Substitutions in a minibinder against a Paraburkholderia response regulator receiver protein

The target was a response regulator receiver protein from Paraburkholderia.

Target sequence: MATVLLVDDDAEALDAWSAVCAAGGYEVKTALDGKSALAQFMAAPVDVVVADWRMPVMSGSELCHRLRTLPGLADVAFILVSGEPSPPAFVSFDGFLRKPVDGAILLATMRRLLDDHVTHRALQRGGQP

Starting binder sequence: SNYSGLKVKIEEEKDAVYLFIKGPVTKKQAKELHKKGWKLVDELYEIPDVHGDVLVYEEDGNWIFELMIRIPKSLQQ

All structures and binding effects described here were computed predictions, not experimental findings.

The first trial changed the binder's aspartate 53 to asparagine, and the variant was predicted to bind far more weakly than the starting design. On the third strand, Asp53 had hydrogen-bonded to the target's Ser59 and Ser61. The variant could not be placed reliably, suggesting that this design needed a carboxylate beside those hydroxyls.

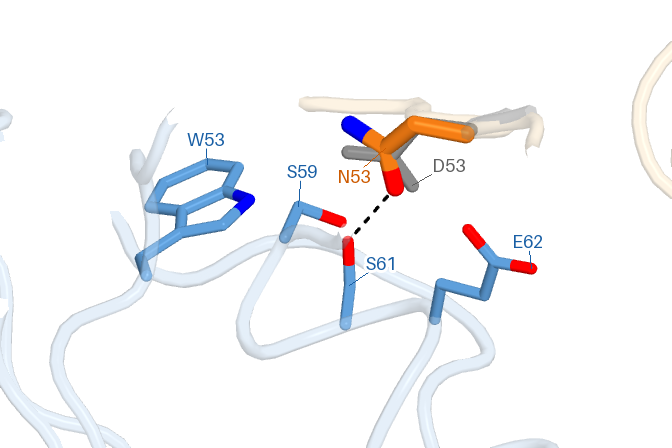
Aspartate 53 to asparagine near the target's Ser59 and Ser61, with the old side chain gray, the new one orange and target residues blue. Each close-up shows one of several predicted models, with close polar atoms joined by dashes; the text follows the consensus of the predictions, so the two can differ.

Once the binder's aspartate 53 was changed to phenylalanine, the modelled interaction weakened sharply. No dependable complex emerged, plausibly because a bulky, nonpolar ring could not replace the hydrogen bonds to the target's serines.

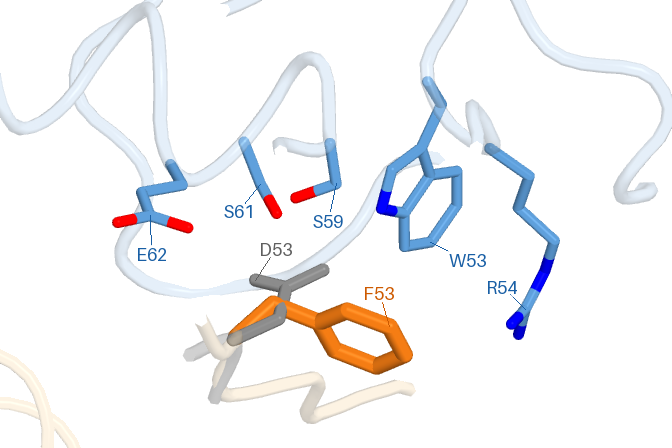
Aspartate 53 to phenylalanine, with the target's Trp53, Ser59 and Ser61.

Under the binder substitution histidine 51 to alanine, the predicted interface became far weaker. His51, on the same strand, had rested against the target's Val57, Met58 and Glu62 and hydrogen-bonded to the glutamate. A methyl group presumably offered too little in its place, and the binding mode became uncertain.

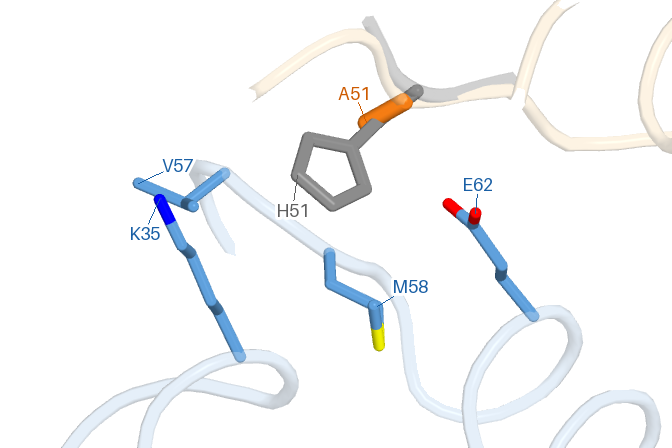
Histidine 51 to alanine, with the target's Val57, Met58 and Glu62.

The computed effect of changing the binder's tyrosine 45 to phenylalanine and aspartate 49 to tyrosine was negative. Residue 45, in the first helix, still lay against the target's Arg66, but loop residue 49 traded a salt bridge with the target's Lys35 for a glancing contact. That loss was the likelier cause, although the substitutions were not separated.

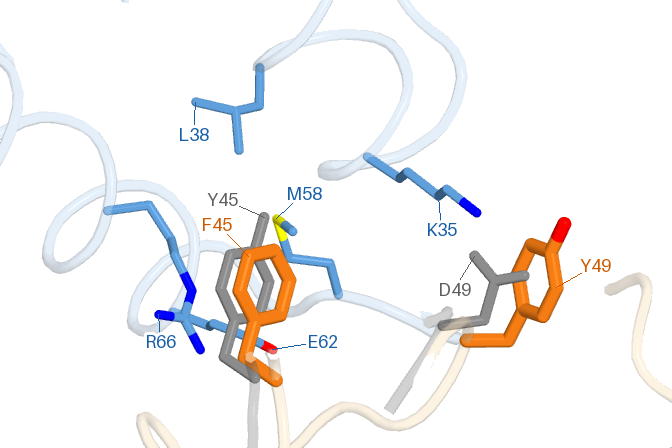
Tyrosine 45 to phenylalanine and aspartate 49 to tyrosine, with the target's Lys35 and Arg66.

The variant combining the binder's tyrosine 18 to tryptophan and aspartate 53 to proline was predicted to be a much worse binder than the running best, still the starting design. Tyr18, on the second strand, had only grazed the target's Val57. Proline removed the group bonding to the target's serines and may have distorted the strand, but without a credible complex neither change could be singled out.

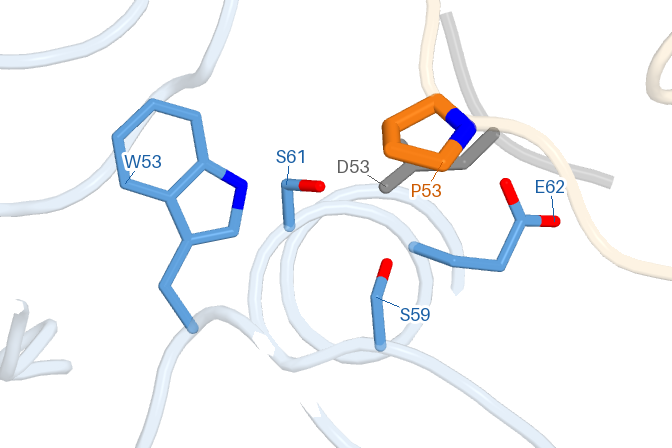
Aspartate 53 to proline, with the target's Ser59, Ser61 and Glu62.

Changing the binder's tyrosine 18 to histidine and histidine 51 to lysine gave much looser predicted binding. The position of the binder was again unresolved. Lysine may have fitted the target's Val57 and Met58 poorly or been repelled by its Lys35, though the change at 18 could also have contributed.

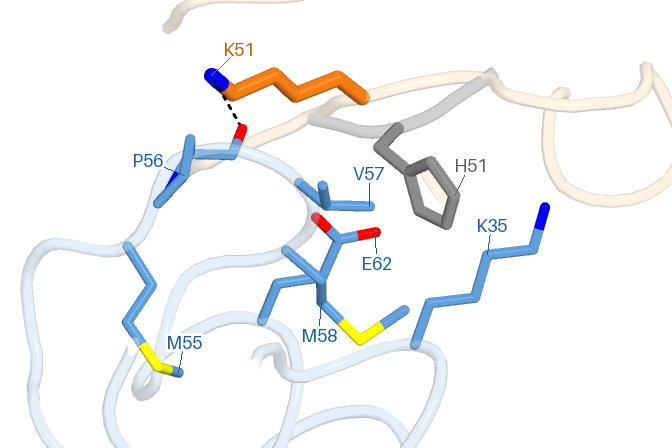
Histidine 51 to lysine, with the target's Lys35, Val57, Met58 and Glu62.

With the binder's tryptophan 38 changed to arginine and tyrosine 45 to phenylalanine, the variant was expected to bind far more strongly, and it became the running best. In the first helix, Trp38 had leaned on the target's Glu62 and His65. Arg38 formed a salt bridge with the former and a hydrogen bond with the latter, despite approaching the target's like-charged Arg66. Phe45 kept its contact with Arg66 and also reached the target's Leu38 and Met58. Better charge pairing and nonpolar packing could both have helped.

The surrounding contacts shifted as well. The binder's His51 left the target's Met58 and Glu62 and touched Lys35, while the binder's Asp42 and Asp53 now sat close to the negative charge of Glu62.

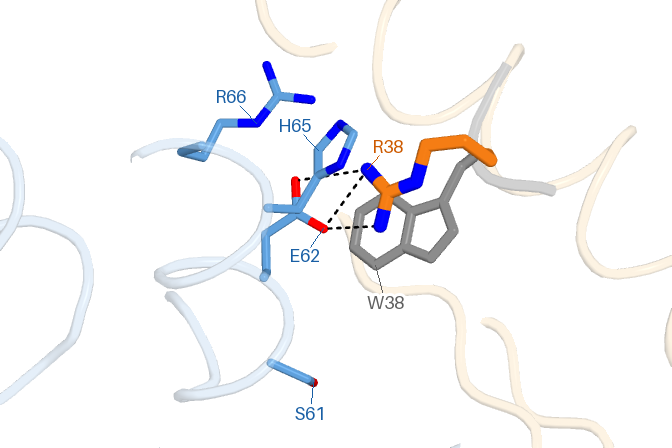
Tryptophan 38 to arginine, with the target's Glu62, His65 and Arg66.

When the binder's lysine 31 was changed to arginine, the modelled interaction persisted essentially unaltered. Both long side chains lay against the target's Phe90 from the first helix, so either seemed adequate. Lysine was retained.

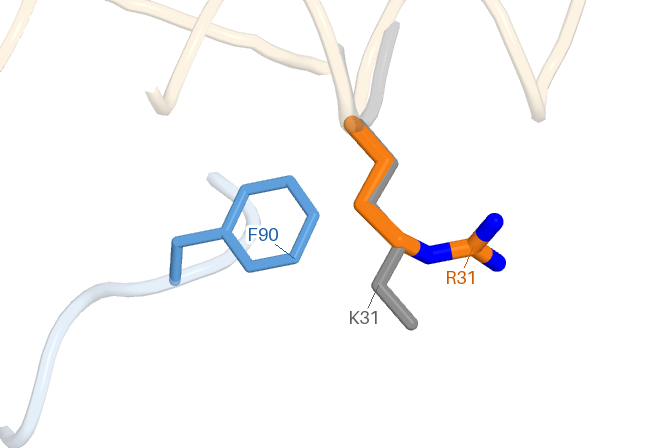
Lysine 31 to arginine beside the target's Phe90.

Under histidine 34 to lysine, one turn along the binder's helix, the computed interface became much weaker. His34 had also contacted the target's Phe90, and the variant found no convincing placement. A flat ring probably suited that aromatic surface better than a flexible, charged chain.

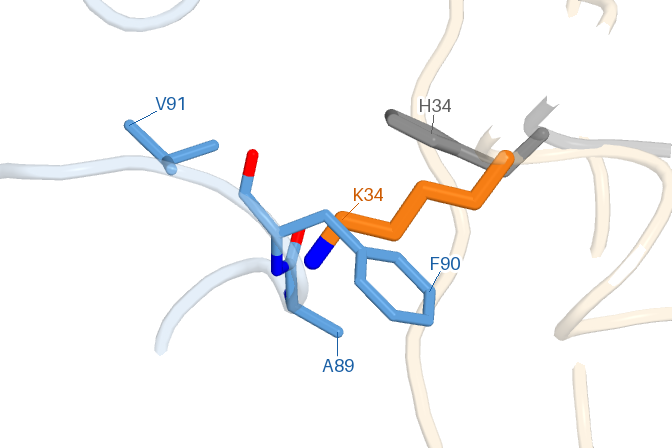
Histidine 34 to lysine, laid onto the earlier design's pose, with the target's Ala89, Phe90 and Val91.

The predicted effect of changing the binder's leucine 55 and glutamate 66 both to isoleucine was neutral, and neither was kept. Ile55, on the third strand, preserved the contact with the target's Trp53, while Ile66, on the fourth, lost a salt bridge to the target's Arg54. The binder's Tyr57 also left Trp53, but its Glu58 gained a backbone hydrogen bond to the target's Ser86, perhaps offsetting the losses.

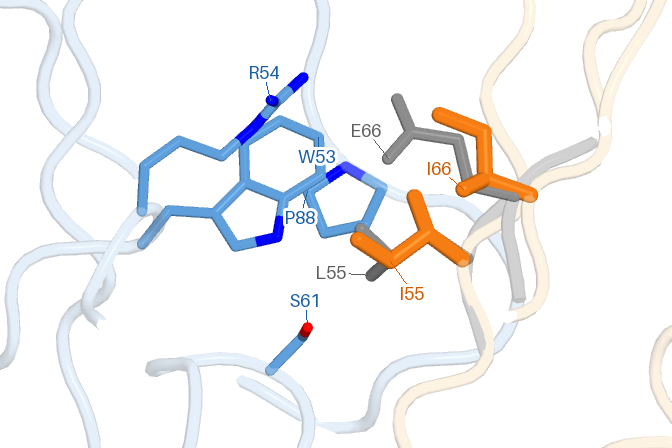
Leucine 55 and glutamate 66 to isoleucine, with the target's Trp53 and Arg54.

The variant carrying the binder's valine 17 to isoleucine and lysine 36 to leucine was modelled as about as good a binder as the running best. Neither position, on the second strand and first helix respectively, engaged the target consistently before or after. Both substitutions were dropped.

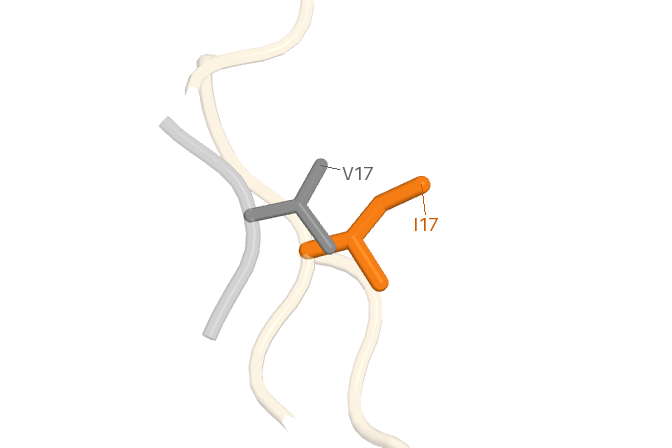
Valine 17 to isoleucine, with no target residue close enough to be drawn.

Changing the binder's histidine 51 to asparagine and leucine 55 to glutamate gave tighter predicted binding and a new running best. Asn51 only brushed the target's Lys35 and Val57, where histidine had made fuller contact. Glu55 stayed against the target's Trp53, as leucine had, and added hydrogen bonds to Trp53, Ser59 and Ser61. A carboxylate among these donors was the more plausible source of the gain, though it was not tested alone.

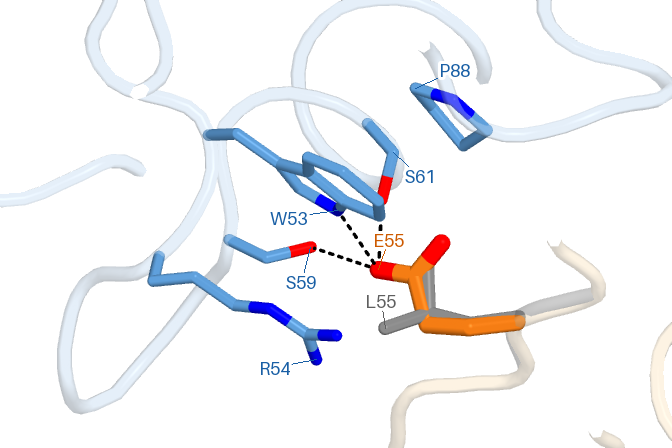
Leucine 55 to glutamate, with the target's Trp53, Ser59 and Ser61.

With the binder's asparagine 51 changed to methionine and glutamate 66 to alanine, expected binding was on par with the running best, which stood. Met51 settled against the target's Val57 and Met58, while Ala66 gave up the salt bridge to the target's Arg54. The binder's Glu55 paired with Arg54 instead, and its Asp49 with the target's Lys35, so gains and losses may have balanced.

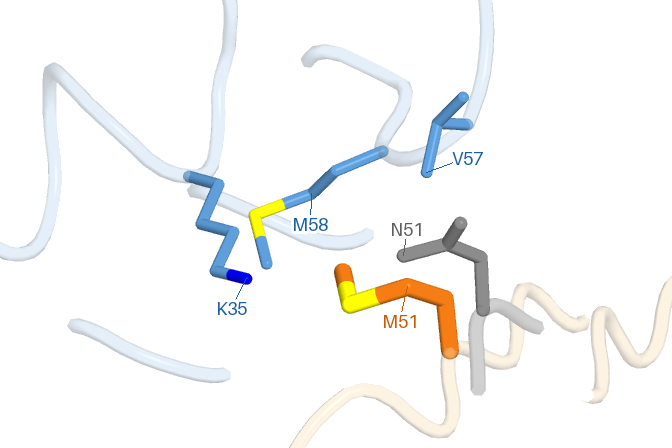
Asparagine 51 to methionine, with the target's Lys35, Val57 and Met58.

Once the binder's glycine 52 was changed to histidine, the predicted interaction weakened. Glycine, on the third strand, had lightly touched the target's Glu62, and histidine made only marginal contact with Glu62 and Arg66. The binder's Trp63 reached the target's Ala89, but its Asp42 lost packing against His65. The added bulk may have nudged the partners out of alignment.

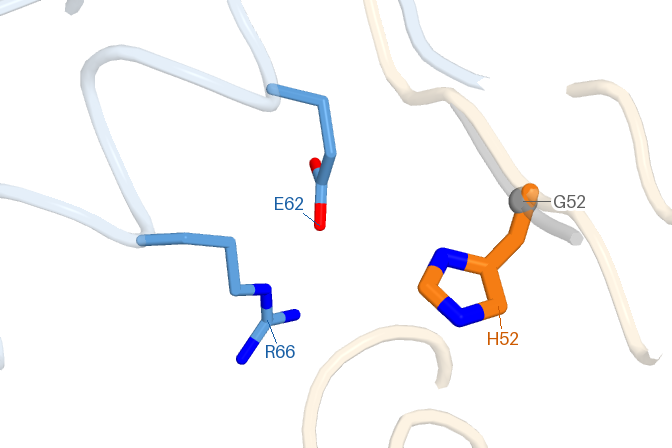
Glycine 52 to histidine, with the target's Glu62 and Arg66.

Under the binder's aspartate 42 to tyrosine and glycine 52 to lysine, the modelled interface became far weaker. Asp42, in the first helix, had supplied a hydrogen bond to the target's His65 and a salt bridge to Arg66. No trustworthy complex was obtained, which could reflect the loss of that acid, crowding at 52, or both.

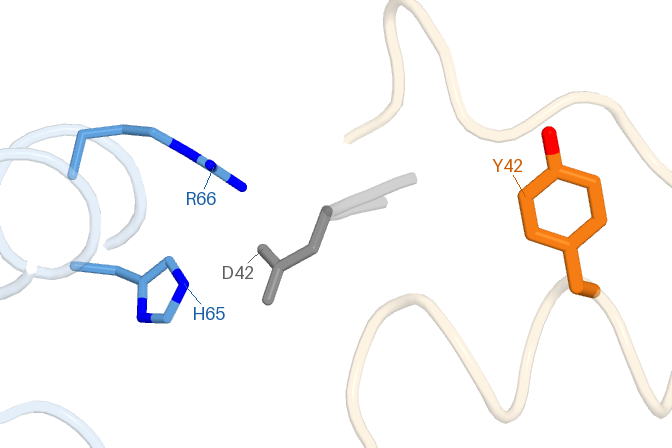
Aspartate 42 to tyrosine, laid onto the earlier design's pose, with the target's His65 and Arg66.

The computed effect of the binder's valine 41 to alanine was neutral, and valine was kept. This helical residue had skimmed the target's Glu62 and Arg66, whereas Ala41 made a backbone hydrogen bond to Arg66. The binder's Met68 gained contact with the target's Val57 and its Asp42 lost packing against His65, apparently an even exchange.

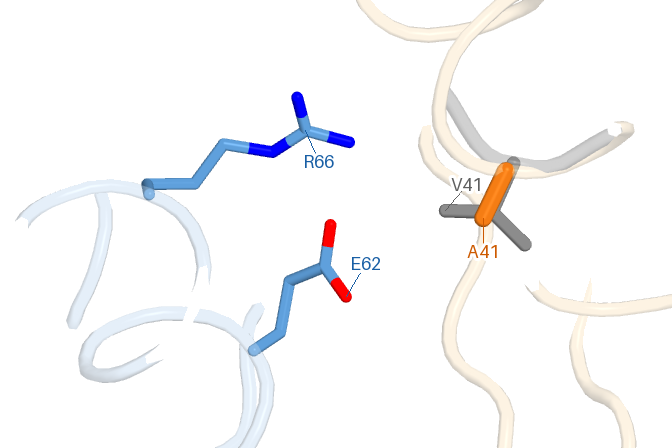
Valine 41 to alanine, with the target's Glu62 and Arg66.

The variant with the binder's aspartate 53 changed to asparagine was predicted to be a better binder than the running best, and replaced it. Asp53 had hydrogen-bonded to the target's Ser59 while lying near the like-charged Glu62. Asn53 kept that bond without the charge, bonded to the backbone of the target's Val57 and Ser59, and nestled against Met58 and Ser59. The binder's Met68 and Arg70 gained contact with Val57, while its Phe45 left the target's Leu38.

The same substitution had been very unfavorable in the first trial. Glu55 now provided a carboxylate for the target's serines, which may have freed position 53 to carry an amide, able to donate hydrogen bonds as well as accept them.

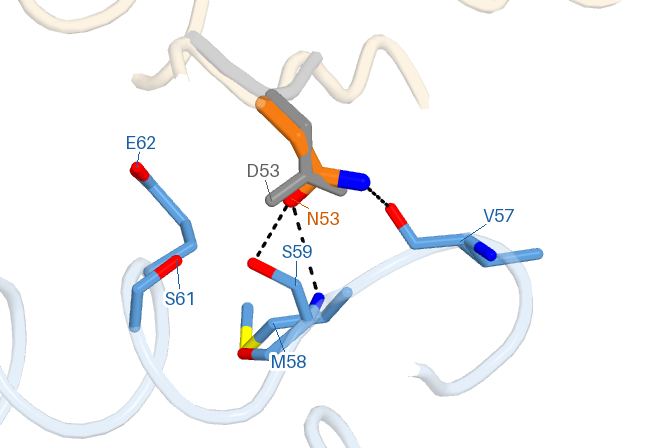
Aspartate 53 to asparagine, with the target's Val57, Met58, Ser59 and Glu62.

This design was the best overall, with a confidently modelled interface and far stronger predicted binding than the start. It carried Arg38, Phe45, Asn51, Asn53 and Glu55 as its substitutions.

Final binder sequence: SNYSGLKVKIEEEKDAVYLFIKGPVTKKQAKELHKKGRKLVDELFEIPDVNGNVEVYEEDGNWIFELMIRIPKSLQQ

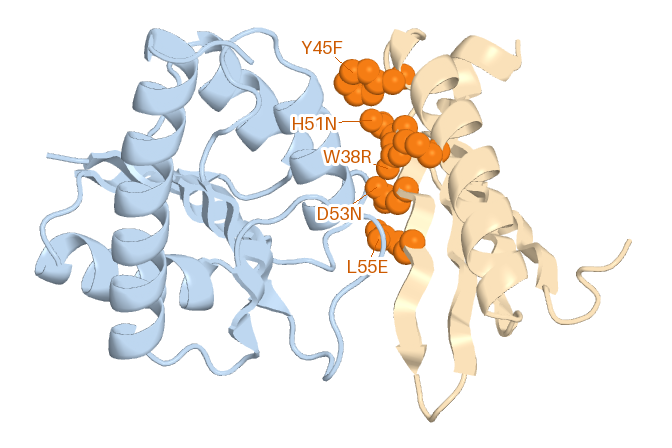
The whole final complex, with the target pale blue, the binder pale orange and side chains that differ from the start as orange spheres.

Along the binder's helix, the predictions favored arginine at 38 facing the target's Glu62 and His65, aspartate at 42 facing His65 and Arg66, and an aromatic ring at 45 against Arg66. The target's Phe90 was suited by histidine at binder position 34, with lysine or arginine at 31. In the binder's loop, an acid at 49 complemented the target's Lys35.

On the binder's third strand, the predictions favored glycine at 52 and glutamate at 55 for the target's Trp53, Ser59 and Ser61, with asparagine at 53 once that glutamate was present. The binder's Val56, never varied, paired with the backbone of the target's Ala89. Position 51 accepted histidine, asparagine or methionine in the backgrounds tried, and the acid at 66 appeared replaceable. The changes to avoid were lysine at 34, bulk at 52, and leaving the target's serines without a carboxylate partner. Alanine at 51 was also disfavored in the starting design, as were the paired substitutions that put lysine at 51 or removed the acid at 42 or 49.